# Antibody Fv design against a HypC/HupF chaperone

Target, hydrogenase assembly chaperone HypC/HupF from Thermoprotei: MGVPGRVVKILEEGLALVDFGGIQREVDVSFIPDVKPGDYVVVHAGVAVSRLDPQAAEEALQAWRRLLDEMDRLIEERLSEVESSARS

Starting Fv: VH: EVQLVESGGGLIQPGGSLRLSCAASGLIVSENVMSWVRQAPGKGLEWVSVIYTSGRIYYADSVKGRFTISRDNSKNTLYLQMNSLRAEDTAVYYCAREDVYNDSWGQGTLVTVSS VL: DIQMTQSPSSLSASVGDRVTITCQASQDIYKAFNWYQQKPGKAPKLLIYDASSLQTGVPSRFSGSGSGTDFTFTISSLQPEDIATYYCQQSATYSWTFGQGTRLEIK

In silico complex, binder last:
């Protein structure tokens, strides 16, 4: 299963830093011809396996970001409940 | 909240050595891309070195072979070992997290290399 | 290395003025480009990333535009607290390159 990401910078030939909605990781991009900062890619197991068109990539990243935000909200609600219980 | 606190700066003679430390709280050094950036008095910003989460390291040509970036995960601390110091290394040294969503810089530590 | 040429090197303007700073990259960096503010005695602070995206907590009077090699930073209505030096920065490769800086003063 691949995760969509935006190429932030090229580190070396075949290696890039990719942003996954606030999480940045080094990714092997050697299979993507002429990759540049600003390109969108699908990453699986640390390897970019395809380039995405900008429209599809933006939608996928927004969906991914909403999921991460919902997870963070649920975690914050759980921590707030624990802190309130500890004070009472 | 994130804090980066540099220490270890001081006055040193040319050819000497210093080790800078950047103690981090609110972030885990080994899970972030961490950089050193310096600023000579009255001058602009100059990138020095970066360490990526994988442990991949890069240096500016002006310091390559003389400076070594490292981290100690048990102390959550970034280091810059500076050897063979020169007058042109005189600067405030900042540690920073490379993350546009979470811009984090320390307040810097001054290194003065002078006879 | 990618060279960043920033202009002007210094600028004096009145409160309320529109201020514009430009930066040119020596090669195409698309939008891998940032603007920093540095107030005297302080660490740099990121204002704008990806050429035009405003960092959280940064006032809306700050803006950026551009892509490729030519980038522009604008303060729509200068405020007294905007006294600072402003730096452009490319982030297209592992080695950051900063412009020379623009020292902004209030008349």
């Amino acid at each position: 299963m691949g995760v969509p990401g935006r190429v932030v910078k090229i580190l070396e030939e075949g290696l890039a830093l990719v942003d996954f909605g606030g999480i940045q990781r080094e990714v092997d991009v050697s299979f993507i011809p002429d990759v540049k900062p600003g390109d969108y890619v699908v990453v699986h197991a640390g390897v970019a396996v395809s380039r995405l068109d900008p429209q599809a990539a933006e939608e996928a990243l927004q969906a991914w970001r909403r999921l991460l935000d919902e997870m963070d909200r649920l975690i914050e609600e759980r921590l707030s409940e624990v802190e309130s219980s500890a004070r009472s | 909240e994130v804090q980066l606190v540099e220490s270890g700066g001081g006055l040193i003679q040319p050819g000497g050595s210093l080790r800078l430390s950047c103690a981090a709280s609110g972030l885990i050094v080994s899970e972030n891309v961490m950089s050193w950036v310096r600023q000579a008095p009255g001058k602009g910003l100059e990138w020095v070195s970066v360490i990526y989460t994988s442990g991949r390291i890069y240096y500016a040509d002006s310091v390559k072979g003389r400076f070594t970036i490292s981290r100690d995960n048990s102390k959550n601390t970034l280091y810059l070992q500076m050897n063979s110091l020169r007058a042109e290394d005189t600067a405030v040294y900042y540690c920073a997290r490379e993350d546009v969503y979470n811009d984090s810089w320390g307040q810097g530590t001054l290194v003065t290399v002078s006879s | 290395d990618i060279q960043m040429t920033q202009s002007p090197s210094s600028l004096s303007a009145s409160v309320g003025d529109r201020v514009t700073i430009t930066c040119q990259a020596s090669q195409d960096i698309y939008k891998a480009f940032n603007w920093y503010q540095q107030k005297p005695g302080k660490a740099p602070k990121l204002l704008i990333y990806d050429a035009s995206s405003l960092q959280t907590g940064v006032p809306s009077r700050f803006s950026g535009s551009g892509s490729g090699t030519d980038f522009t930073f604008t303060i729509s209505s200068l405020q007294p607290e905007d006294i600072a030096t402003y730096y452009c920065q490319q982030s297209a490769t592992y080695s950051w390159t900063f412009g020379q800086g623009t020292r902004l003063e209030i008349k």

The site lay across target strands where hydrophobic Leu11 and Leu17 sat among charged Lys9, Glu12, Asp19 and Glu26, and extended to loops at Gly22 and Pro37. Antibody residues are marked VH or VL, unmarked residues belong to the target, and numbering is sequential along each chain. All structures and binding effects were computed, and experiments would be needed to confirm them. Each variant was compared with the parent, the best design up to that point.

## CDR-H2 and the CDR3 loops

The first variant combined VH Asp99Glu + VL Ala92Asp. The original aspartate grazed Gly22 and Gln24, while the alanine shared a backbone hydrogen bond with Ile10. The pair was predicted to diminish binding. No reliable pose emerged, although a new charge beside a backbone pairing may have been costly.

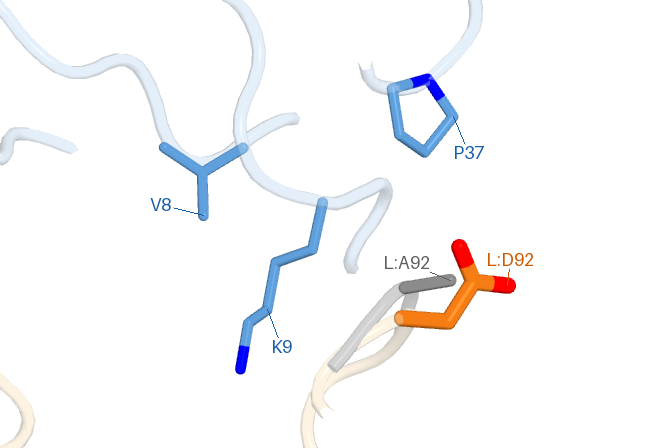
VL Ala92Asp near Val8, Lys9 and Pro37, with the old side chain gray, the new one orange and target residues blue. Each close-up shows one of several predicted models, with close polar atoms joined by dashes; only those that persist from model to model count as bonds in the text.

VH Thr53Tyr + VH Tyr58Ile replaced a threonine that brushed Arg25 and Glu26 and a tyrosine that lay against Glu12 and hydrogen-bonded to it. This was computed to be unfavorable. The Fv could not be placed confidently; added bulk or the lost ring could have been responsible.

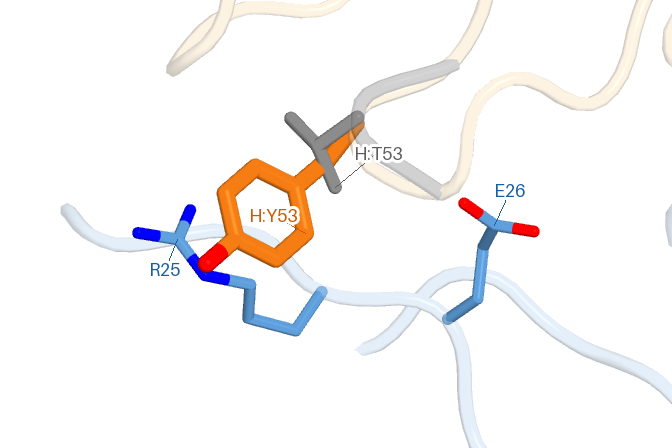
VH Thr53Tyr near Arg25 and Glu26, overlaid on the parent's pose.

VH Thr53His + VH Tyr58Asn put polar side chains at the same positions, facing Arg25, Glu26 and Glu12. It was predicted to be damaging. The pose was again uncertain, leaving the same explanations open.

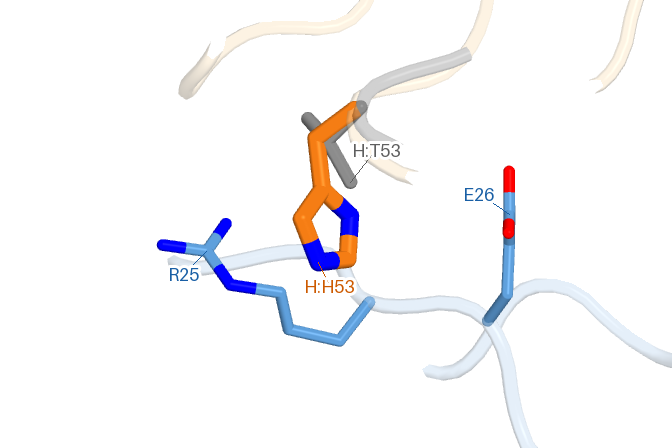
VH Thr53His beside Arg25 and Glu26.

In VH Tyr101Asn + VL Ala32Phe, the tyrosine had hydrogen-bonded to Asp19 and rested against it and Gly22, and the alanine had touched Pro37. The variant was predicted to be tolerated, without gain, and was not kept. The asparagine made no stable contact, whereas the phenylalanine covered Val7, Val8 and Pro37, so new hydrophobic packing may have offset the loss.

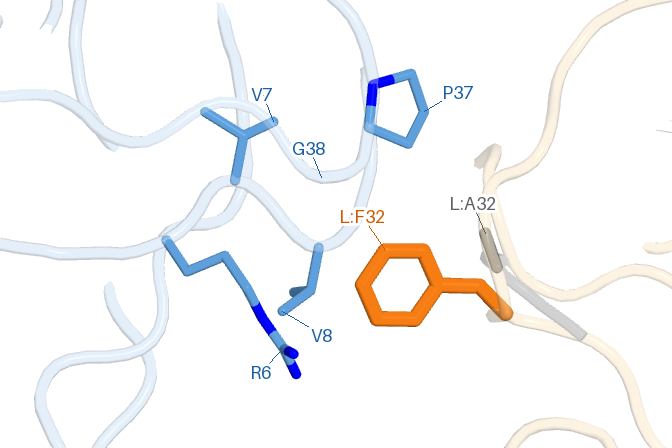
VL Ala32Phe with Val7, Val8 and Pro37.

VH Tyr58Trp + VH Tyr101Phe exchanged the tyrosines bonded to Glu12 and Asp19 for other aromatics. Predicted binding hardly changed, and the parent stayed. The tryptophan met Leu11 and the phenylalanine retained Gly22. Both hydrogen bonds disappeared, suggesting that neither was essential.

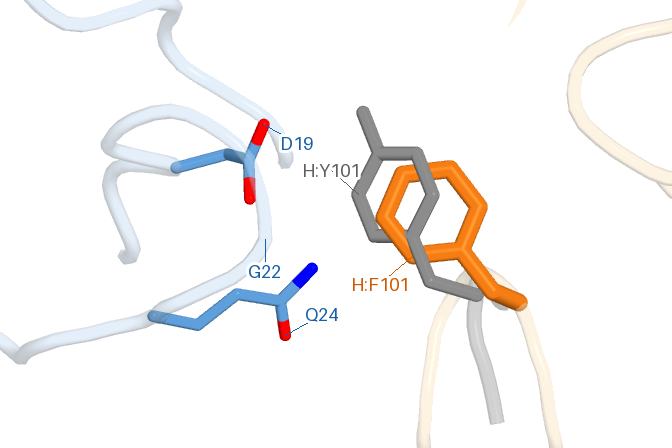
VH Tyr101Phe near Asp19, Gly22 and Gln24.

## CDR-H1 and the CDR3 margins

VH Glu31Asp + VL Ser91Gln altered residues in light contact with Arg25 and with Val8 and Lys9, respectively. The effect was computed to be neutral, and neither replacement was retained. The aspartate formed a backbone hydrogen bond with Arg25 and a salt bridge with Arg78, and the glutamine leaned on Lys9. Why these contacts brought no benefit was unclear.

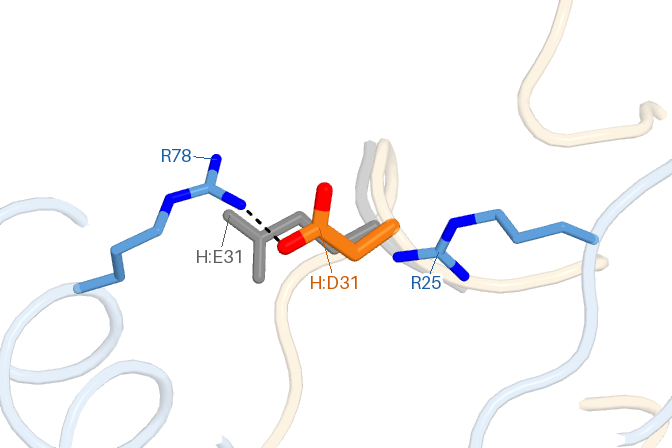
VH Glu31Asp with Arg25 and Arg78, the parent overlaid on the variant's pose.

VH Asn102His + VL Ser91Thr changed an asparagine with no lasting target contact and the serine skimming Val8 and Lys9. It was predicted to boost binding greatly and became the parent. Neither new residue added contacts, but VH Val100 now packed against Val8 and Gln24 and made a backbone hydrogen bond to Gln24. The pair may have acted indirectly by reshaping CDR-H3.

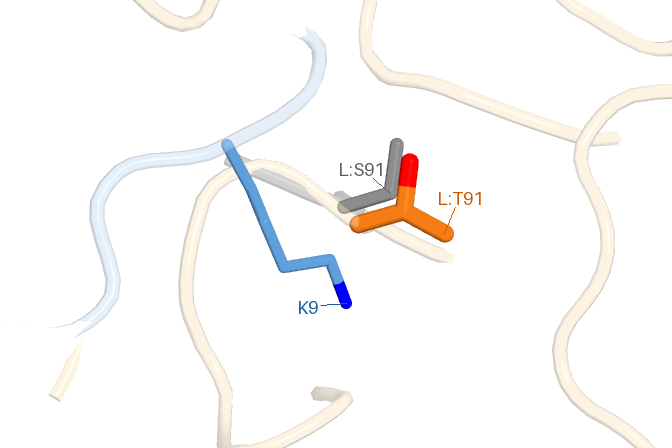
VL Ser91Thr beside Lys9.

## The leucine patch and its acidic flanks

VH Tyr52Phe + VH Tyr58Arg replaced the ring lying over Leu11, Leu17 and Glu26 and the ring against Glu12. It was computed to be strongly unfavorable. No dependable pose was found, even though arginine could in principle pair with Glu12.

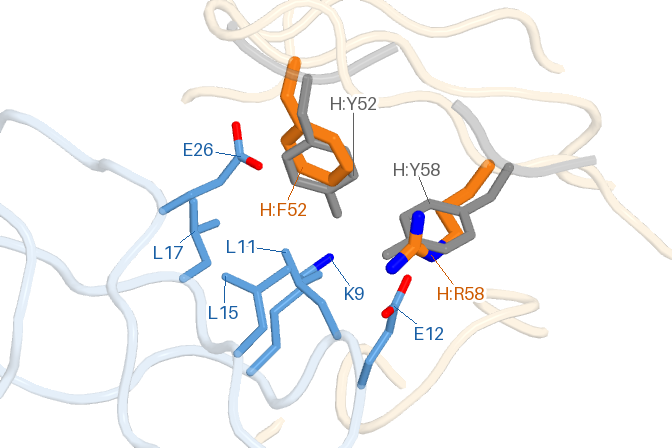
VH Tyr52Phe + VH Tyr58Arg overlaid on the parent's pose, near Leu11, Glu12, Leu17 and Glu26.

VH Arg56Thr + VL Tyr30Gly removed an arginine that salt-bridged Glu12 and Glu26 and touched Leu15, along with a tyrosine resting on Pro37 and Gly38. This was predicted to diminish binding. Threonine scarcely reached the glutamates and glycine held no contact, so lost charge pairing and lost packing were both plausible causes.

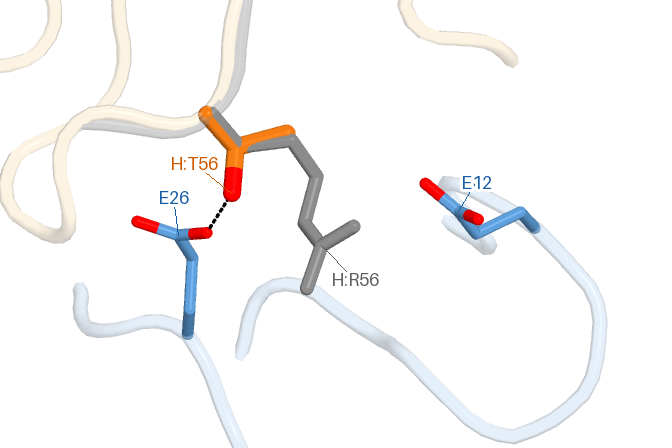
VH Arg56Thr with Glu12 and Glu26, the parent overlaid on the variant's pose.

## The Gly22 and Pro37 loops

In VH Asp99Asn + VL Trp96Ile, the aspartate had only grazed Gly22 and Gln24, and the tryptophan Lys9. The variant was predicted to be advantageous, and both replacements were carried forward. The asparagine hydrogen-bonded to the Gly22 backbone and to Gln24, also packing against the latter, while VH Val100 lost its contacts. An amide can donate hydrogen bonds that a carboxylate cannot, which may explain the gain, though the isoleucine could also have contributed.

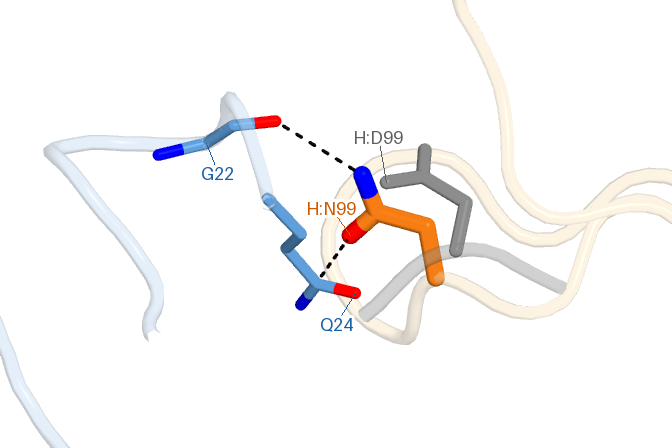
VH Asp99Asn with Gly22 and Gln24.

VH Tyr52Lys + VL Tyr30Phe changed the tyrosine over the leucines and the one now contacting Lys36 and Pro37. It was predicted to be severely damaging. The pose was unresolved, but a charged lysine probably suited the hydrophobic patch poorly.

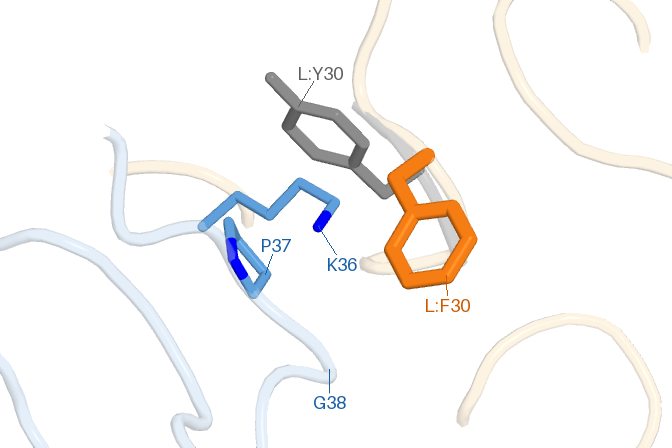
VL Tyr30Phe overlaid on the parent's pose, near Lys36, Pro37 and Gly38.

## Across the strand face

VH Tyr52Phe + VL Tyr94Ala trimmed two tyrosines that both touched Leu11. It was computed to be highly unfavorable. Phenylalanine preserved the packing with Leu11, Leu17 and Glu26, while alanine merely brushed Lys9 through Leu11. Uncovering Leu11 was a likely cost, although the missing VH hydroxyl may also have mattered.

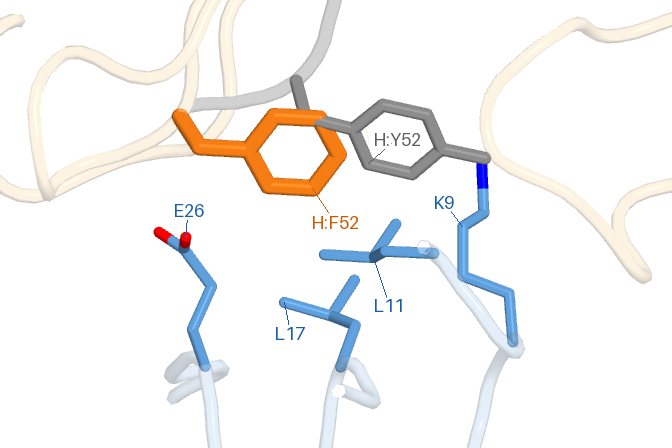
VH Tyr52Phe among Lys9, Leu11, Leu17 and Glu26.

VH Glu31Met + VL Thr91Ala replaced a glutamate whose backbone now bonded to Arg25 and a threonine loosely adjoining Val8 and Lys9. The pair was predicted to be tolerated but no better, leaving the parent in place. Contacts were unchanged, as might be expected where the side chains contributed little directly.

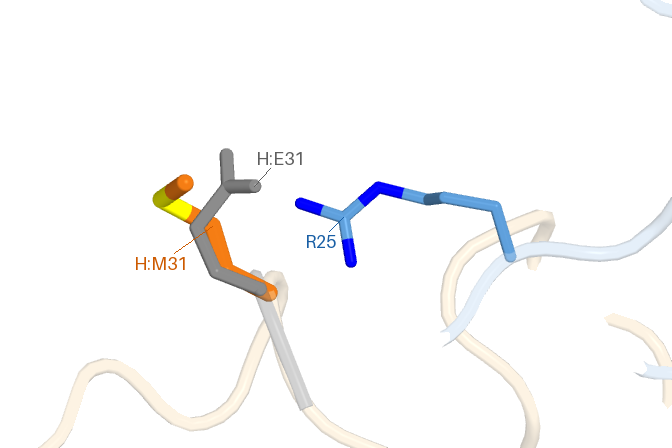
VH Glu31Met beside Arg25.

In VH Tyr101Arg + VL Tyr94Asn, the first tyrosine had covered Asp19 and Gly22 and, in this parent, hydrogen-bonded to Arg6; the second had rested on Leu11. The variant was predicted to diminish binding sharply. Asparagine still touched Leu11 and bonded to its backbone, but arginine found no stable partner, perhaps repelled by Arg6. The pose shifted, and VH Tyr52 lost Leu17 and Glu26.

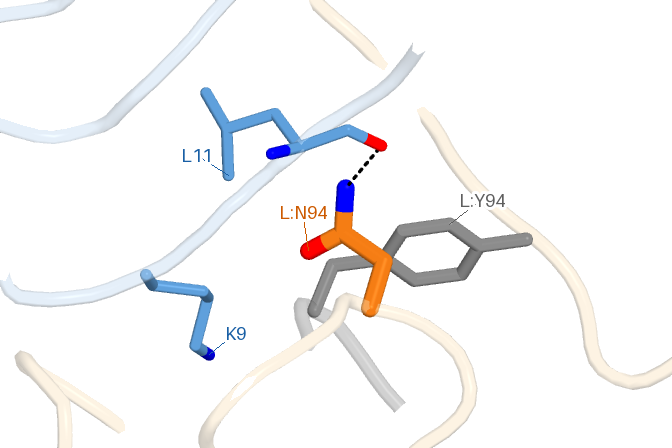
VL Tyr94Asn with Lys9 and Leu11.

VH Tyr52Phe + VH Arg56Lys made conservative replacements of the ring on the leucines and the arginine bridging Glu12 and Glu26. It was predicted to be very damaging. The ring's packing persisted, and lysine kept Glu12 and Leu15 but not Glu26. Arginine's broad guanidinium group probably spanned the two acids better, though the lost hydroxyl remained another suspect.

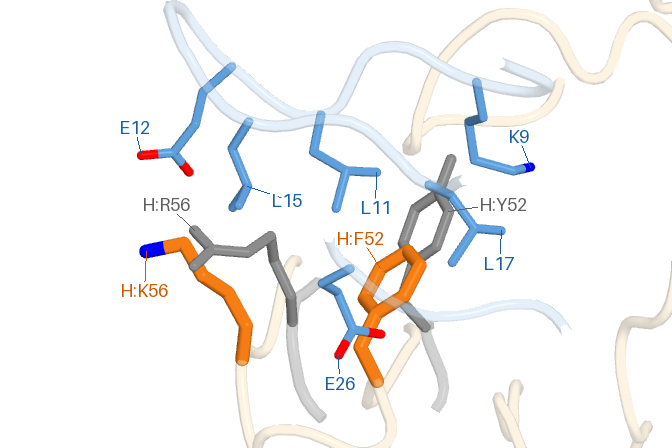
VH Tyr52Phe + VH Arg56Lys with Leu11, Glu12, Leu15, Leu17 and Glu26.

VH Ser54Arg + VH Tyr101Asn replaced a serine bonded to Glu26 through both backbone and side chain, and the tyrosine contacting Arg6, Asp19 and Gly22. It was computed to be markedly unfavorable, falling far below the parent. Arginine lay against Glu26 but kept only the backbone bond, and asparagine hardly reached the target. VH Tyr101Asn had been tolerated earlier, which implicated the serine's loss, but that variant had a different parent and possible compensation from VL Ala32Phe.

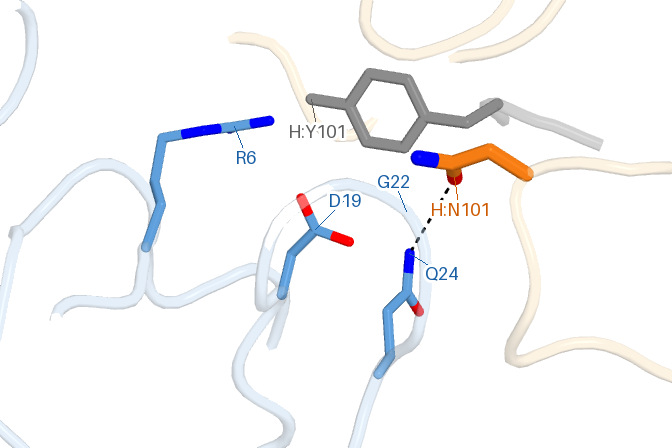
VH Tyr101Asn near Arg6, Asp19, Gly22 and Gln24.

## The whole interface

The best design carried VH Asp99Asn + VH Asn102His + VL Ser91Thr + VL Trp96Ile. It was computed to be far more favorable than the start, with moderate confidence in its interface.

Final Fv: VH: EVQLVESGGGLIQPGGSLRLSCAASGLIVSENVMSWVRQAPGKGLEWVSVIYTSGRIYYADSVKGRFTISRDNSKNTLYLQMNSLRAEDTAVYYCARENVYHDSWGQGTLVTVSS VL: DIQMTQSPSSLSASVGDRVTITCQASQDIYKAFNWYQQKPGKAPKLLIYDASSLQTGVPSRFSGSGSGTDFTFTISSLQPEDIATYYCQQTATYSITFGQGTRLEIK

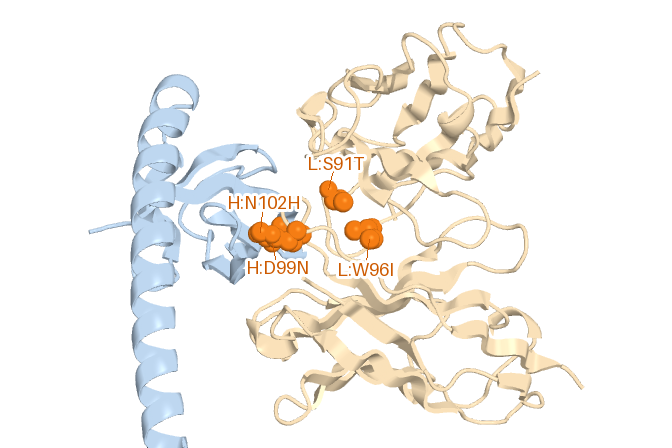
The final complex, with the target pale blue, the Fv pale orange and side chains differing from the start as orange spheres.

The predictions favored tyrosines at VH 52 and VL 94 over the leucine patch, arginine at VH 56 between Glu12 and Glu26, serine at VH 54 against Glu26, and an aromatic ring at VH 58. In CDR-H3 they favored a neutral amide at VH 99 and histidine at VH 102, and accepted tyrosine or phenylalanine at VH 101. Salt bridges from VH Glu98 to Lys9 and VL Asp50 to Arg6, backbone bonds from VL Ala92 and VL Thr93, and VL Tyr30 against Pro37 also supported the modelled interface. VH 31 and VL 91 were permissive.

Because replacements came in pairs, these preferences remained inferences. The predictions argued against shortening VH Arg56, enlarging VH Thr53 or VH Ser54, removing the rings around Leu11, or replacing VH Tyr52, even with phenylalanine.